The target is a DUF2789 domain-containing protein from Pseudomonadota.

Target sequence: MEMMSEQKLTVEQAYRAMFYFLEHEYELTKSDELGGMLGSLSWQIWEGGHGPADPAAWQDWQDAVQKALTTNENAAPPDKQ

Starting antibody Fv, numbered sequentially along each chain: VH: QVQLVQSGAEVKKPGASVKVSCKASGYTFLFYYIHWVRQAPGQGLEYMGWIFPYDGKTNYAQKFQGRVTMTRDTSISTVYMEVRRLRSDDTAVYYCATDYQYLGVWGQGTLVTVSS VL: DIVMTQSPSSLSASVGDRVTITCRASQNIDNYLHWYQHEPGKAPKLLIYAASNLAGGVTSRFSGSGSGTDFTLTISTLQPEDFATYYCLQDYNYPLTFGGGTKVDIK

Backbone model:
């Protein structure tokens, strides 16, 4: 496996990546629940900006991003034993 | 591979209607807005409105309220844009465009000519 | 409606020239400004999205800058295939609105 450079995404790019991932699952399953979710998460023009069709989803997304930035699922990297 | 393919050119008389189709392929049709834009001869680009294929909701620019109807058939990944009560100043090339890839994918355009 | 004032409306240039086109929005639109190249008989082609990001497959001779109300498209070294009409588009609010276009002609 080749070494890959570290990639970074903006919060909006990460949202778009999440949306594409769920789209792929929708195409494989045709789940009504996933379809409804994607409809509410679809990116659209707001008054004064862009965001999901359901505005509450943007705040939920930002909260999830913050959780990912502060959560460590593995042994903490500074833990050198 | 992401594509919007529009129906062919049309010639109409004033007072008639025209219905232009736009068939999408290569992406998940339901979850991206389809926008319609036109360009009259010698003029710039003019925005007409959008349809969201998932639920069929529409929004029309004020100039087109009451004369334009957008619909979709999700079984064939196609949207339709109809202009009623055509006037000579509706002569234009009509484009559909998808929000997929930042409004980067446009149909090839459909020339509608309105003449006596 | 947000008015997009694009200048110049036309210009003549030679291959190899540096070309600068500007758009001014009638209100703050953050970075919700996109640039298109349009040749008669073809679909508009996205060049720059969100003020400064180069669209996929677009030559790096094109660049965009600006935010808020004042935006610039630059072609660093004009090539024969760049003679076209260029449009800015805002998608900050509905309705979407375009600048009046800049026709770039061969000198």
């Amino acid at each position: 496996m080749e070494m890959m450079s570290e990639q970074k995404l903006t919060v909006e790019q990460a949202y778009r990546a999440m949306f594409y991932f769920l789209e792929h699952e929708y195409e494989l399953t045709k789940s009504d629940e996933l379809g409804g979710m994607l409809g509410s998460l679809s990116w659209q023009i707001w008054e004064g900006g862009h965001g999901p069709a359901d505005p509450a989803a943007w705040q939920d997304w930002q909260d999830a991003v913050q959780k990912a930035l502060t959560t460590n699922e593995n042994a903490a990297p500074p833990d050198k034993q | 591979q992401v594509q919007l393919v529009q129906s062919g050119a049309e010639v109409k008389k004033p007072g008639a209607s025209v219905k232009v189709s736009c068939k999408a392929s290569g992406y998940t049709f339901l979850f991206y807005y389809i926008h319609w834009v036109r360009q009259a001869p010698g003029q710039g680009l003019e925005y007409m409105g959008w349809i969201f294929p998932y639920d069929g909701k529409t929004n029309y620019a004020q100039k087109f309220q009451g004369r334009v109807t957008m619909t979709r058939d999700t079984s064939i990944s196609t949207v339709y844009m109809e202009v009623r009560r055509l006037r000579s100043d509706d002569t234009a090339v009509y484009y559909c465009a998808t929000d997929y890839q930042y409004l980067g994918v446009w149909g090839q355009g459909t020339l509608v000519t309105v003449s006596s | 409606d947000i008015v997009m004032t694009q200048s110049p409306s036309s210009l003549s240039a030679s291959v190899g020239d540096r070309v600068t086109i500007t758009c001014r929005a009638s209100q703050n639109i953050d970075n919700y400004l996109h640039w298109y190249q349009h040749e008669p008989g073809k679909a508009p082609k996205l060049l720059i999205y969100a003020a400064s990001n180069l669209a996929g497959g677009v030559t790096s001779r094109f660049s965009g800058s600006g935010s808020g109300t004042d935006f610039t498209l630059t072609i660093s070294t004009l090539q024969p295939e760049d003679f076209a009409t260029y449009y800015c588009l805002q998608d900050y609010n509905y309705p979407l609105t375009f600048g009046g276009g800049t026709k770039v002609d061969i000198k």

All structures and binding changes described here are computational predictions, not experimental observations.

## Step 1: VH F31W

Q: VH F31 nestles among target F19, Y26, G35, L38 and G39, and its backbone hydrogen-bonds to S42. Is F31W predicted to enhance affinity, reduce it or leave it alone?

A: To reduce it greatly. No reliable bound structure emerges. Tryptophan may not fit a site shaped for a phenyl ring.

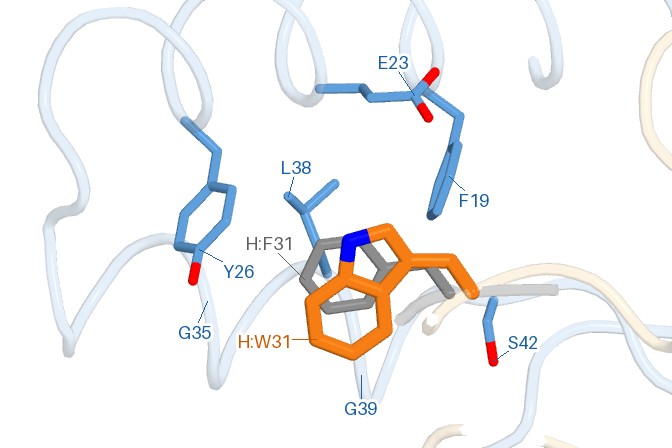
VH F31W near target F19, Y26 and L38, with the old side chain gray, the new one orange and target residues blue. The close-ups each come from a single predicted structure, whose polar contacts are dashed; some don't hold up in repeat predictions, and the text doesn't count them.

## Step 2: VL L96Y

Q: VL L96 rests against target I45. Is modelled binding tighter, looser or the same with L96Y?

A: Far looser. The binder cannot be placed with confidence, perhaps because tyrosine crowds target I45.

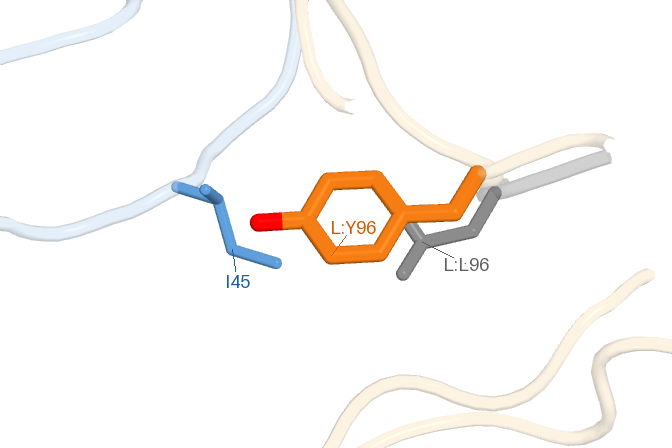
VL L96Y beside target I45.

## Step 3: VH F52L

Q: VH F52 lies against target S42. Does F52L make a weaker or stronger predicted partner?

A: Much weaker, it appears. The binding geometry becomes uncertain. Leucine may be a poor stand-in for a flat aromatic face.

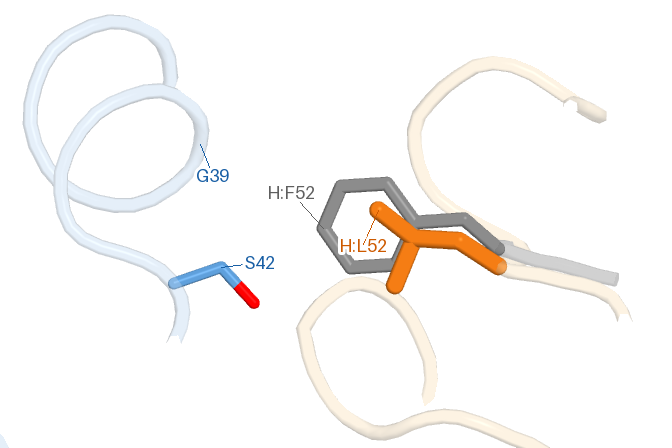
VH F52L near target G39 and S42.

## Step 4: VL Y92H/Y94S

Q: VL Y92 covers target G48 and G49, bonding backbone to backbone with G49, while VL Y94 touches target I45. What is the computed verdict on Y92H/Y94S?

A: Highly beneficial, and this becomes the reference, the best design so far. VL H92 contacts target H50 and hydrogen-bonds to it through its own backbone. VL S94 hydrogen-bonds to the backbones of target I45 and W46. Smaller side chains may let the loop settle along this strand, though neither substitution can be credited alone.

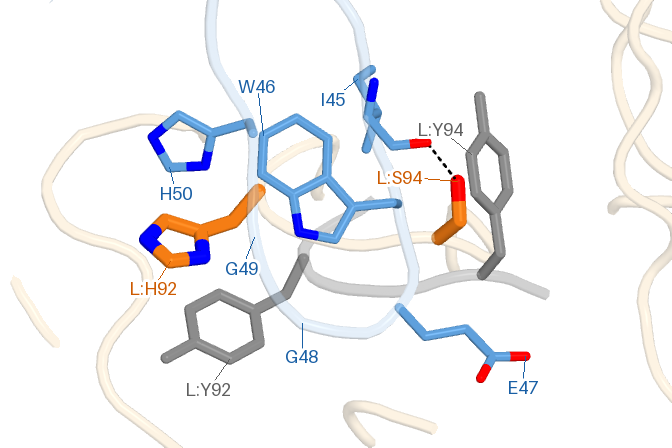
VL Y92H/Y94S along target I45 through H50.

## Step 5: VL D91S

Q: VL D91 only grazes target I45. Is D91S expected to be affinity-enhancing, affinity-reducing or neutral?

A: Affinity-reducing. Serine's contact is just as faint, but VL H92 loses its hydrogen bond to target H50, and VL S94 its packing against target W46. Aspartate may help shape the loop.

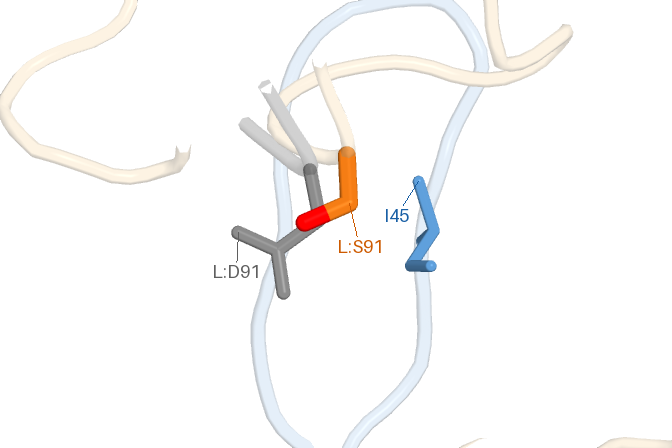
VL D91S near target I45.

## Step 6: VH Y32I

Q: VH Y32 presses against target F19, Y20 and E23, hydrogen-bonding to E23. Does Y32I tighten, loosen or preserve predicted binding?

A: It loosens it sharply. Isoleucine merely brushes target E23, and hydrogen bonds from VH T28 to target E23 and VH Y33 to target Q44 disappear. Tyrosine's reach and hydroxyl probably suit this partly aromatic, partly acidic surface.

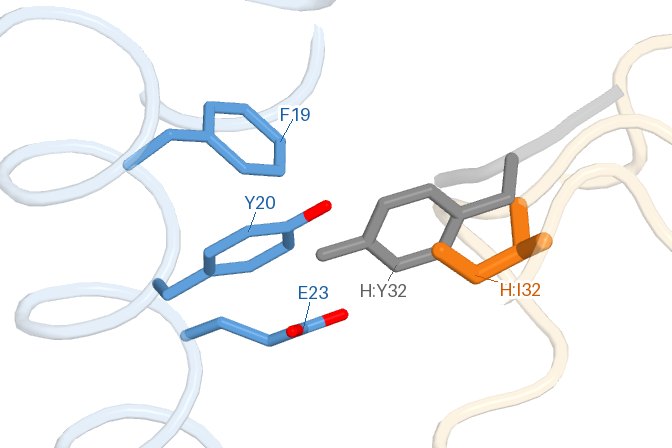
VH Y32I facing target F19, Y20 and E23.

## Step 7: VH Y102T

Q: VH Y102 leans on target R16 and hydrogen-bonds to it. Is the Y102T variant modelled as a weaker or stronger partner?

A: Apparently neither, so the reference stands. Threonine makes no lasting target contact, which suggests that the interaction with R16 is dispensable.

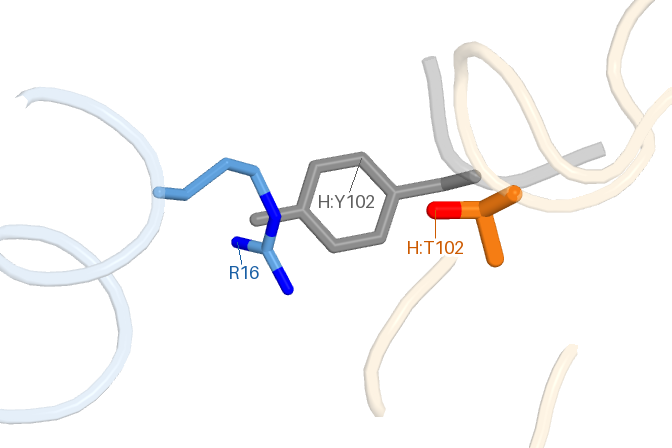
VH Y102T beside target R16.

## Step 8: VH Y102V/VL Y32H

Q: VH Y102 engages target R16, while VL Y32 hydrogen-bonds to target E12 and H50 and touches W43. What is the predicted verdict on VH Y102V/VL Y32H?

A: Highly detrimental. Valine skims target R16. Histidine keeps the bond to target E12 but loses the H50 bond and W43 contact. Since threonine is tolerated at VH 102, the VL substitution is the likelier cause, although it is not isolated.

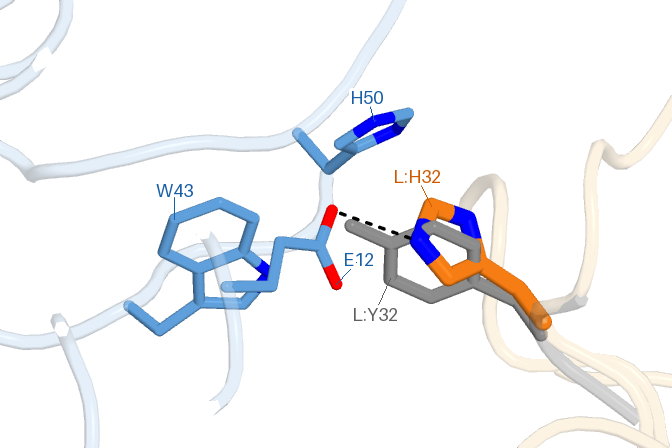
VL Y32H among target E12, W43 and H50.

## Step 9: VH F31V

Q: VH F31 sits between target F19, Y26, G35, L38 and G39. Does F31V raise, lower or maintain computed affinity?

A: It lowers it greatly, leaving no trustworthy bound arrangement. Valine is probably too short to fill the site. Together with the tryptophan result, this suggests a narrow size preference.

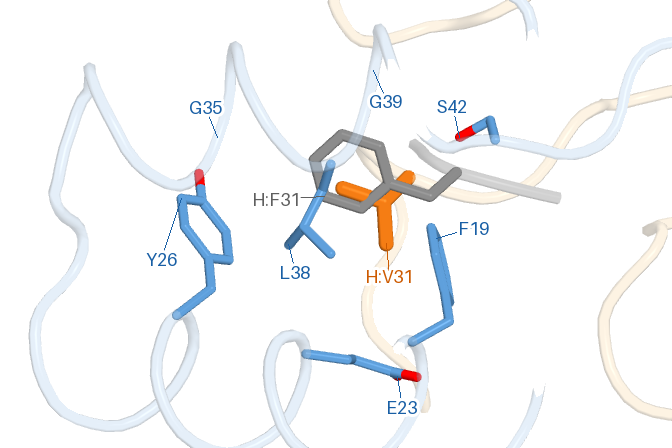
VH F31V near target F19, Y26 and L38.

## Step 10: VH Y102G/VL H92Y

Q: VH Y102 contacts target R16, and VL H92 contacts target H50. Is binding predicted to be tighter, looser or the same with Y102G/H92Y?

A: Far looser. Glycine gives up target R16, while VL Y92 keeps histidine's contacts with target H50. The contacts do not explain so large a drop; either a more flexible VH loop or added bulk in VL could contribute.

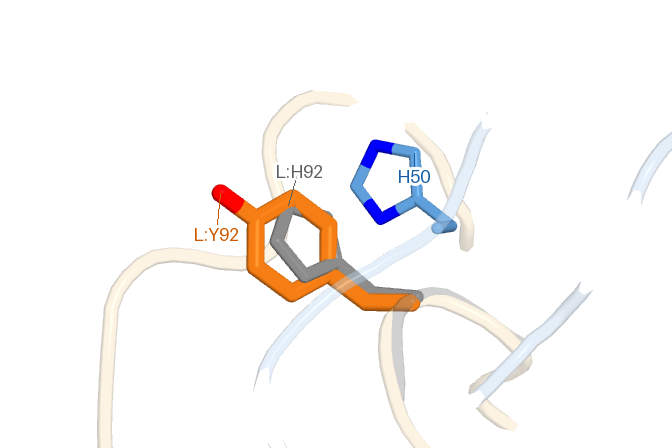
VL H92Y beside target H50.

## Step 11: VH Y100E

Q: VH Y100 lies against target Y20. Does Y100E give a weaker or stronger modelled partner?

A: Stronger, it appears, and it becomes the reference. The VH E100 backbone hydrogen-bonds to target Y20, although its charge sits near the likewise negative target E23. Better backbone placement may outweigh that repulsion.

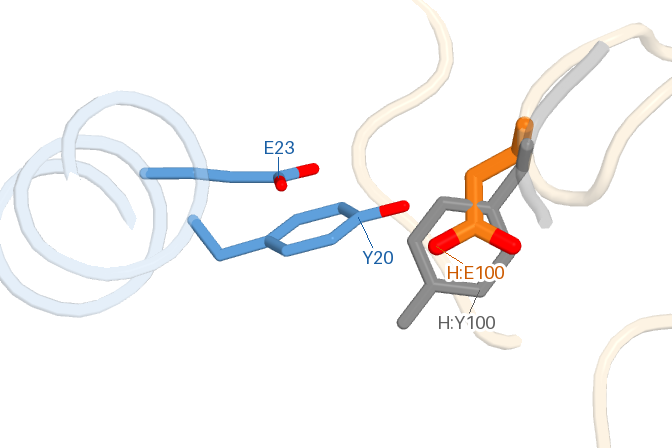
VH Y100E near target Y20 and E23.

## Step 12: VH Y33N

Q: VH Y33 touches target Q44 and I45, hydrogen-bonding to Q44 and the I45 backbone. What is the computed verdict on Y33N?

A: Beneficial, and it is carried forward. Asparagine keeps only the bond to target Q44. VH W50 now bonds to the target I45 backbone, though VL S94 stops doing so, and VH F52 reaches target G39. The smaller residue may let its neighbors approach.

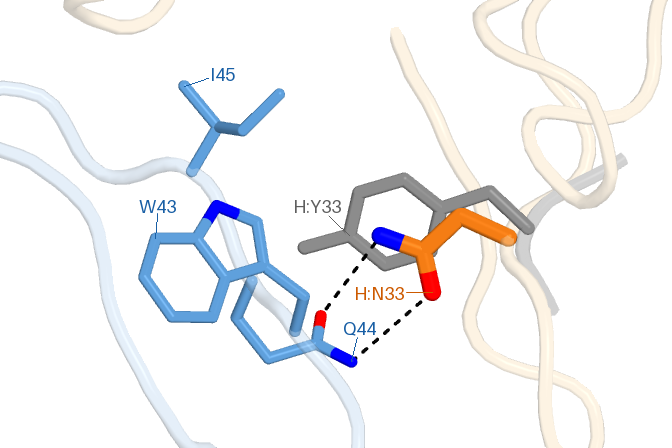
VH Y33N beside target W43, Q44 and I45.

## Step 13: VH N33H/VL S94N

Q: VH N33 hydrogen-bonds to target Q44, while VL S94 touches target I45 and pairs backbones with W46. Is N33H/S94N predicted to be affinity-enhancing, affinity-reducing or neutral?

A: Strongly affinity-reducing. Histidine retains target Q44, while VL N94 bonds to the target I45 backbone but loses W46. VH F31 also loses its bond to target S42. Either larger side chain may upset the fit along the strand.

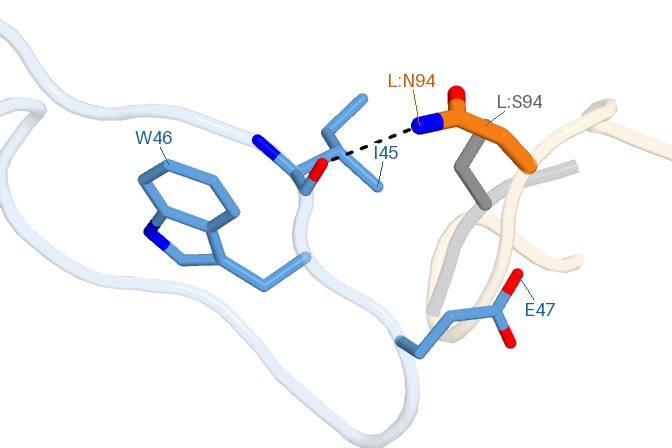
VL S94N along target I45, W46 and E47.

## Step 14: VH N33Y/F52L

Q: VH N33 bonds to target Q44, and VH F52 spans target G39, S42 and Q44. Is computed binding tighter, looser or unchanged with N33Y/F52L?

A: Much looser. Tyrosine regains target I45 without the Q44 hydrogen bond, and leucine hardly reaches target S42 and Q44. Both probably contribute, given steps 3 and 12.

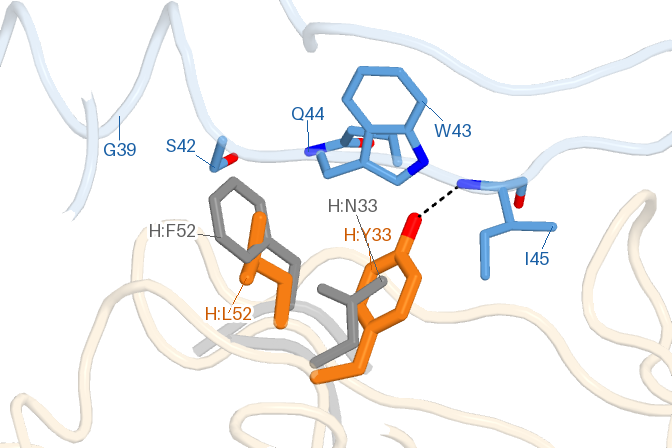
VH N33Y/F52L facing target G39, S42, Q44 and I45.

## Step 15: VH F52Y

Q: VH F52 covers target G39, S42 and Q44. Is the F52Y variant expected to be a weaker or stronger partner?

A: Apparently neither, and phenylalanine stays. Tyrosine keeps those contacts and adds a hydrogen bond to the target G39 backbone. The ring seems to be what counts.

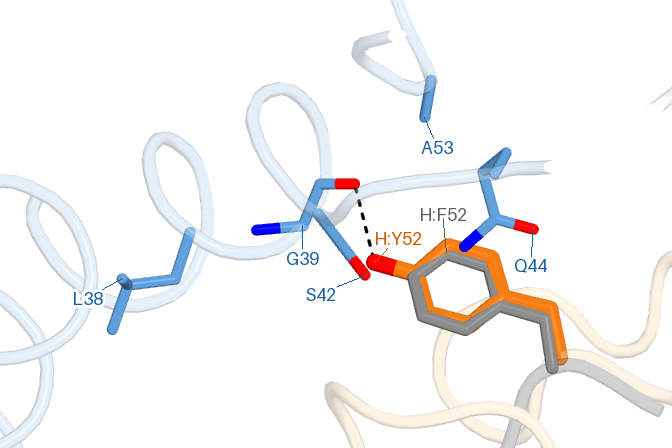
VH F52Y near target G39, S42 and Q44.

## Step 16: VL Y32R/L96R

Q: VL Y32 hydrogen-bonds to target E12 and H50, and VL L96 touches target I45. What is the modelled verdict on Y32R/L96R?

A: Highly detrimental. VL R32 only grazes target W43, I45 and H50, forming no salt bridge with E12. VL R96 still meets target I45, but VH W50, E100 and Y102 lose hydrogen bonds to the target. Losing the ring or placing a charge against a hydrophobic residue could be responsible.

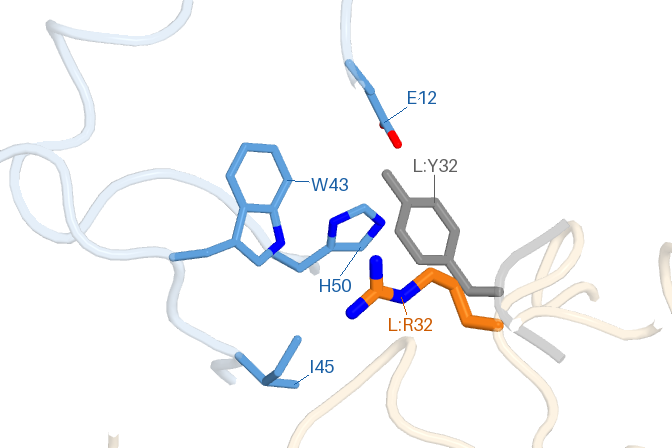
VL Y32R among target E12, W43, I45 and H50.

## Step 17: VH W50L/E100D

Q: VH W50 bonds to the target I45 backbone and rests on W46, while the VH E100 backbone bonds to target Y20. Does W50L/E100D enhance, reduce or preserve predicted affinity?

A: It roughly preserves it, and the reference is unchanged. Leucine scarcely reaches target I45, but aspartate hydrogen-bonds to target Y20, and VH N33 to the target W43 backbone. Gains may offset losses.

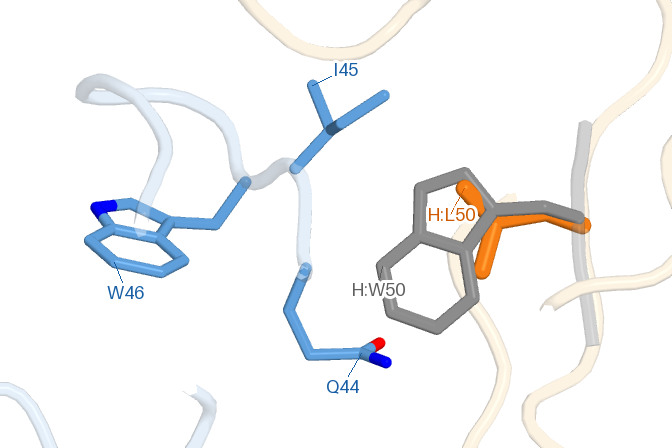
VH W50L near target Q44, I45 and W46.

## Step 18: VH Y54F

Q: VH Y54 sits over target G39. Is modelled binding tighter, looser or the same with Y54F?

A: About the same, so tyrosine stays. Phenylalanine covers target G36 and G39, suggesting that the hydroxyl adds little.

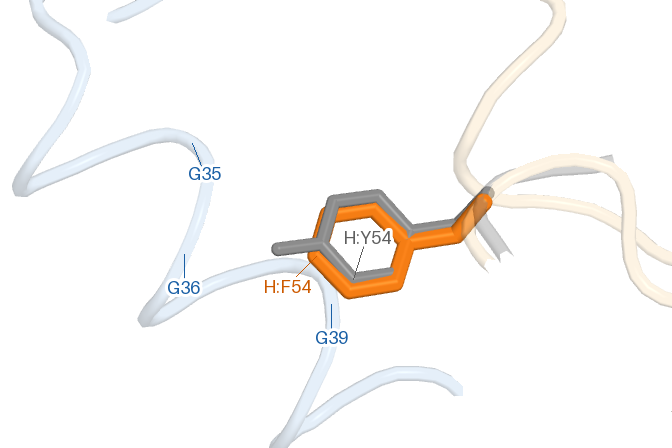
VH Y54F over target G35, G36 and G39.

## The final design

The best design carries VH Y33N/Y100E and VL Y92H/Y94S, and is predicted to bind far better than the starting Fv.

Final sequence: VH: QVQLVQSGAEVKKPGASVKVSCKASGYTFLFYNIHWVRQAPGQGLEYMGWIFPYDGKTNYAQKFQGRVTMTRDTSISTVYMEVRRLRSDDTAVYYCATDEQYLGVWGQGTLVTVSS VL: DIVMTQSPSSLSASVGDRVTITCRASQNIDNYLHWYQHEPGKAPKLLIYAASNLAGGVTSRFSGSGSGTDFTLTISTLQPEDFATYYCLQDHNSPLTFGGGTKVDIK

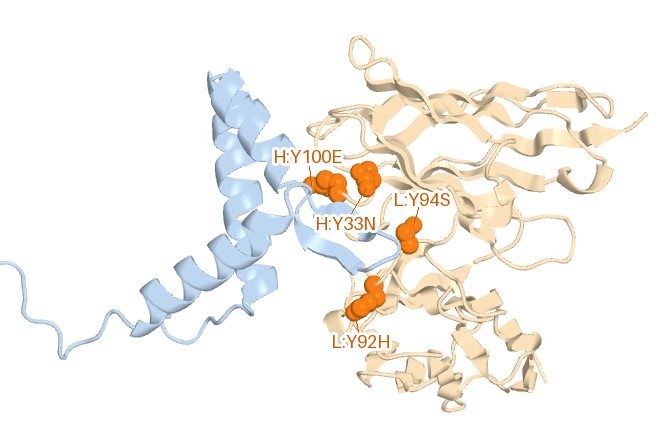
The final complex, with the target pale blue, the binder pale orange and the substituted side chains as orange spheres.

Q: What does this target want from a binder?

A: Against the target's helices, the predictions favor aromatic rings: phenylalanine at VH 31, tyrosine at VH 32, and either one at VH 52 and 54. Glutamate is preferred to tyrosine at VH 100, beside target Y20.

Along target Q44 to H50, they favor compact polar residues and hydrogen bonds involving the backbone: asparagine at VH 33, aspartate at VL 91, and histidine at VL 92 together with serine at VL 94. They also support keeping VL L96 against target I45 and, on evidence from paired substitutions only, VL Y32 against target E12 and H50.

The predictions argue against resizing VH F31, making VH 32 or 52 aliphatic, putting tyrosine at VL 96, or placing arginines at both VL 32 and 96.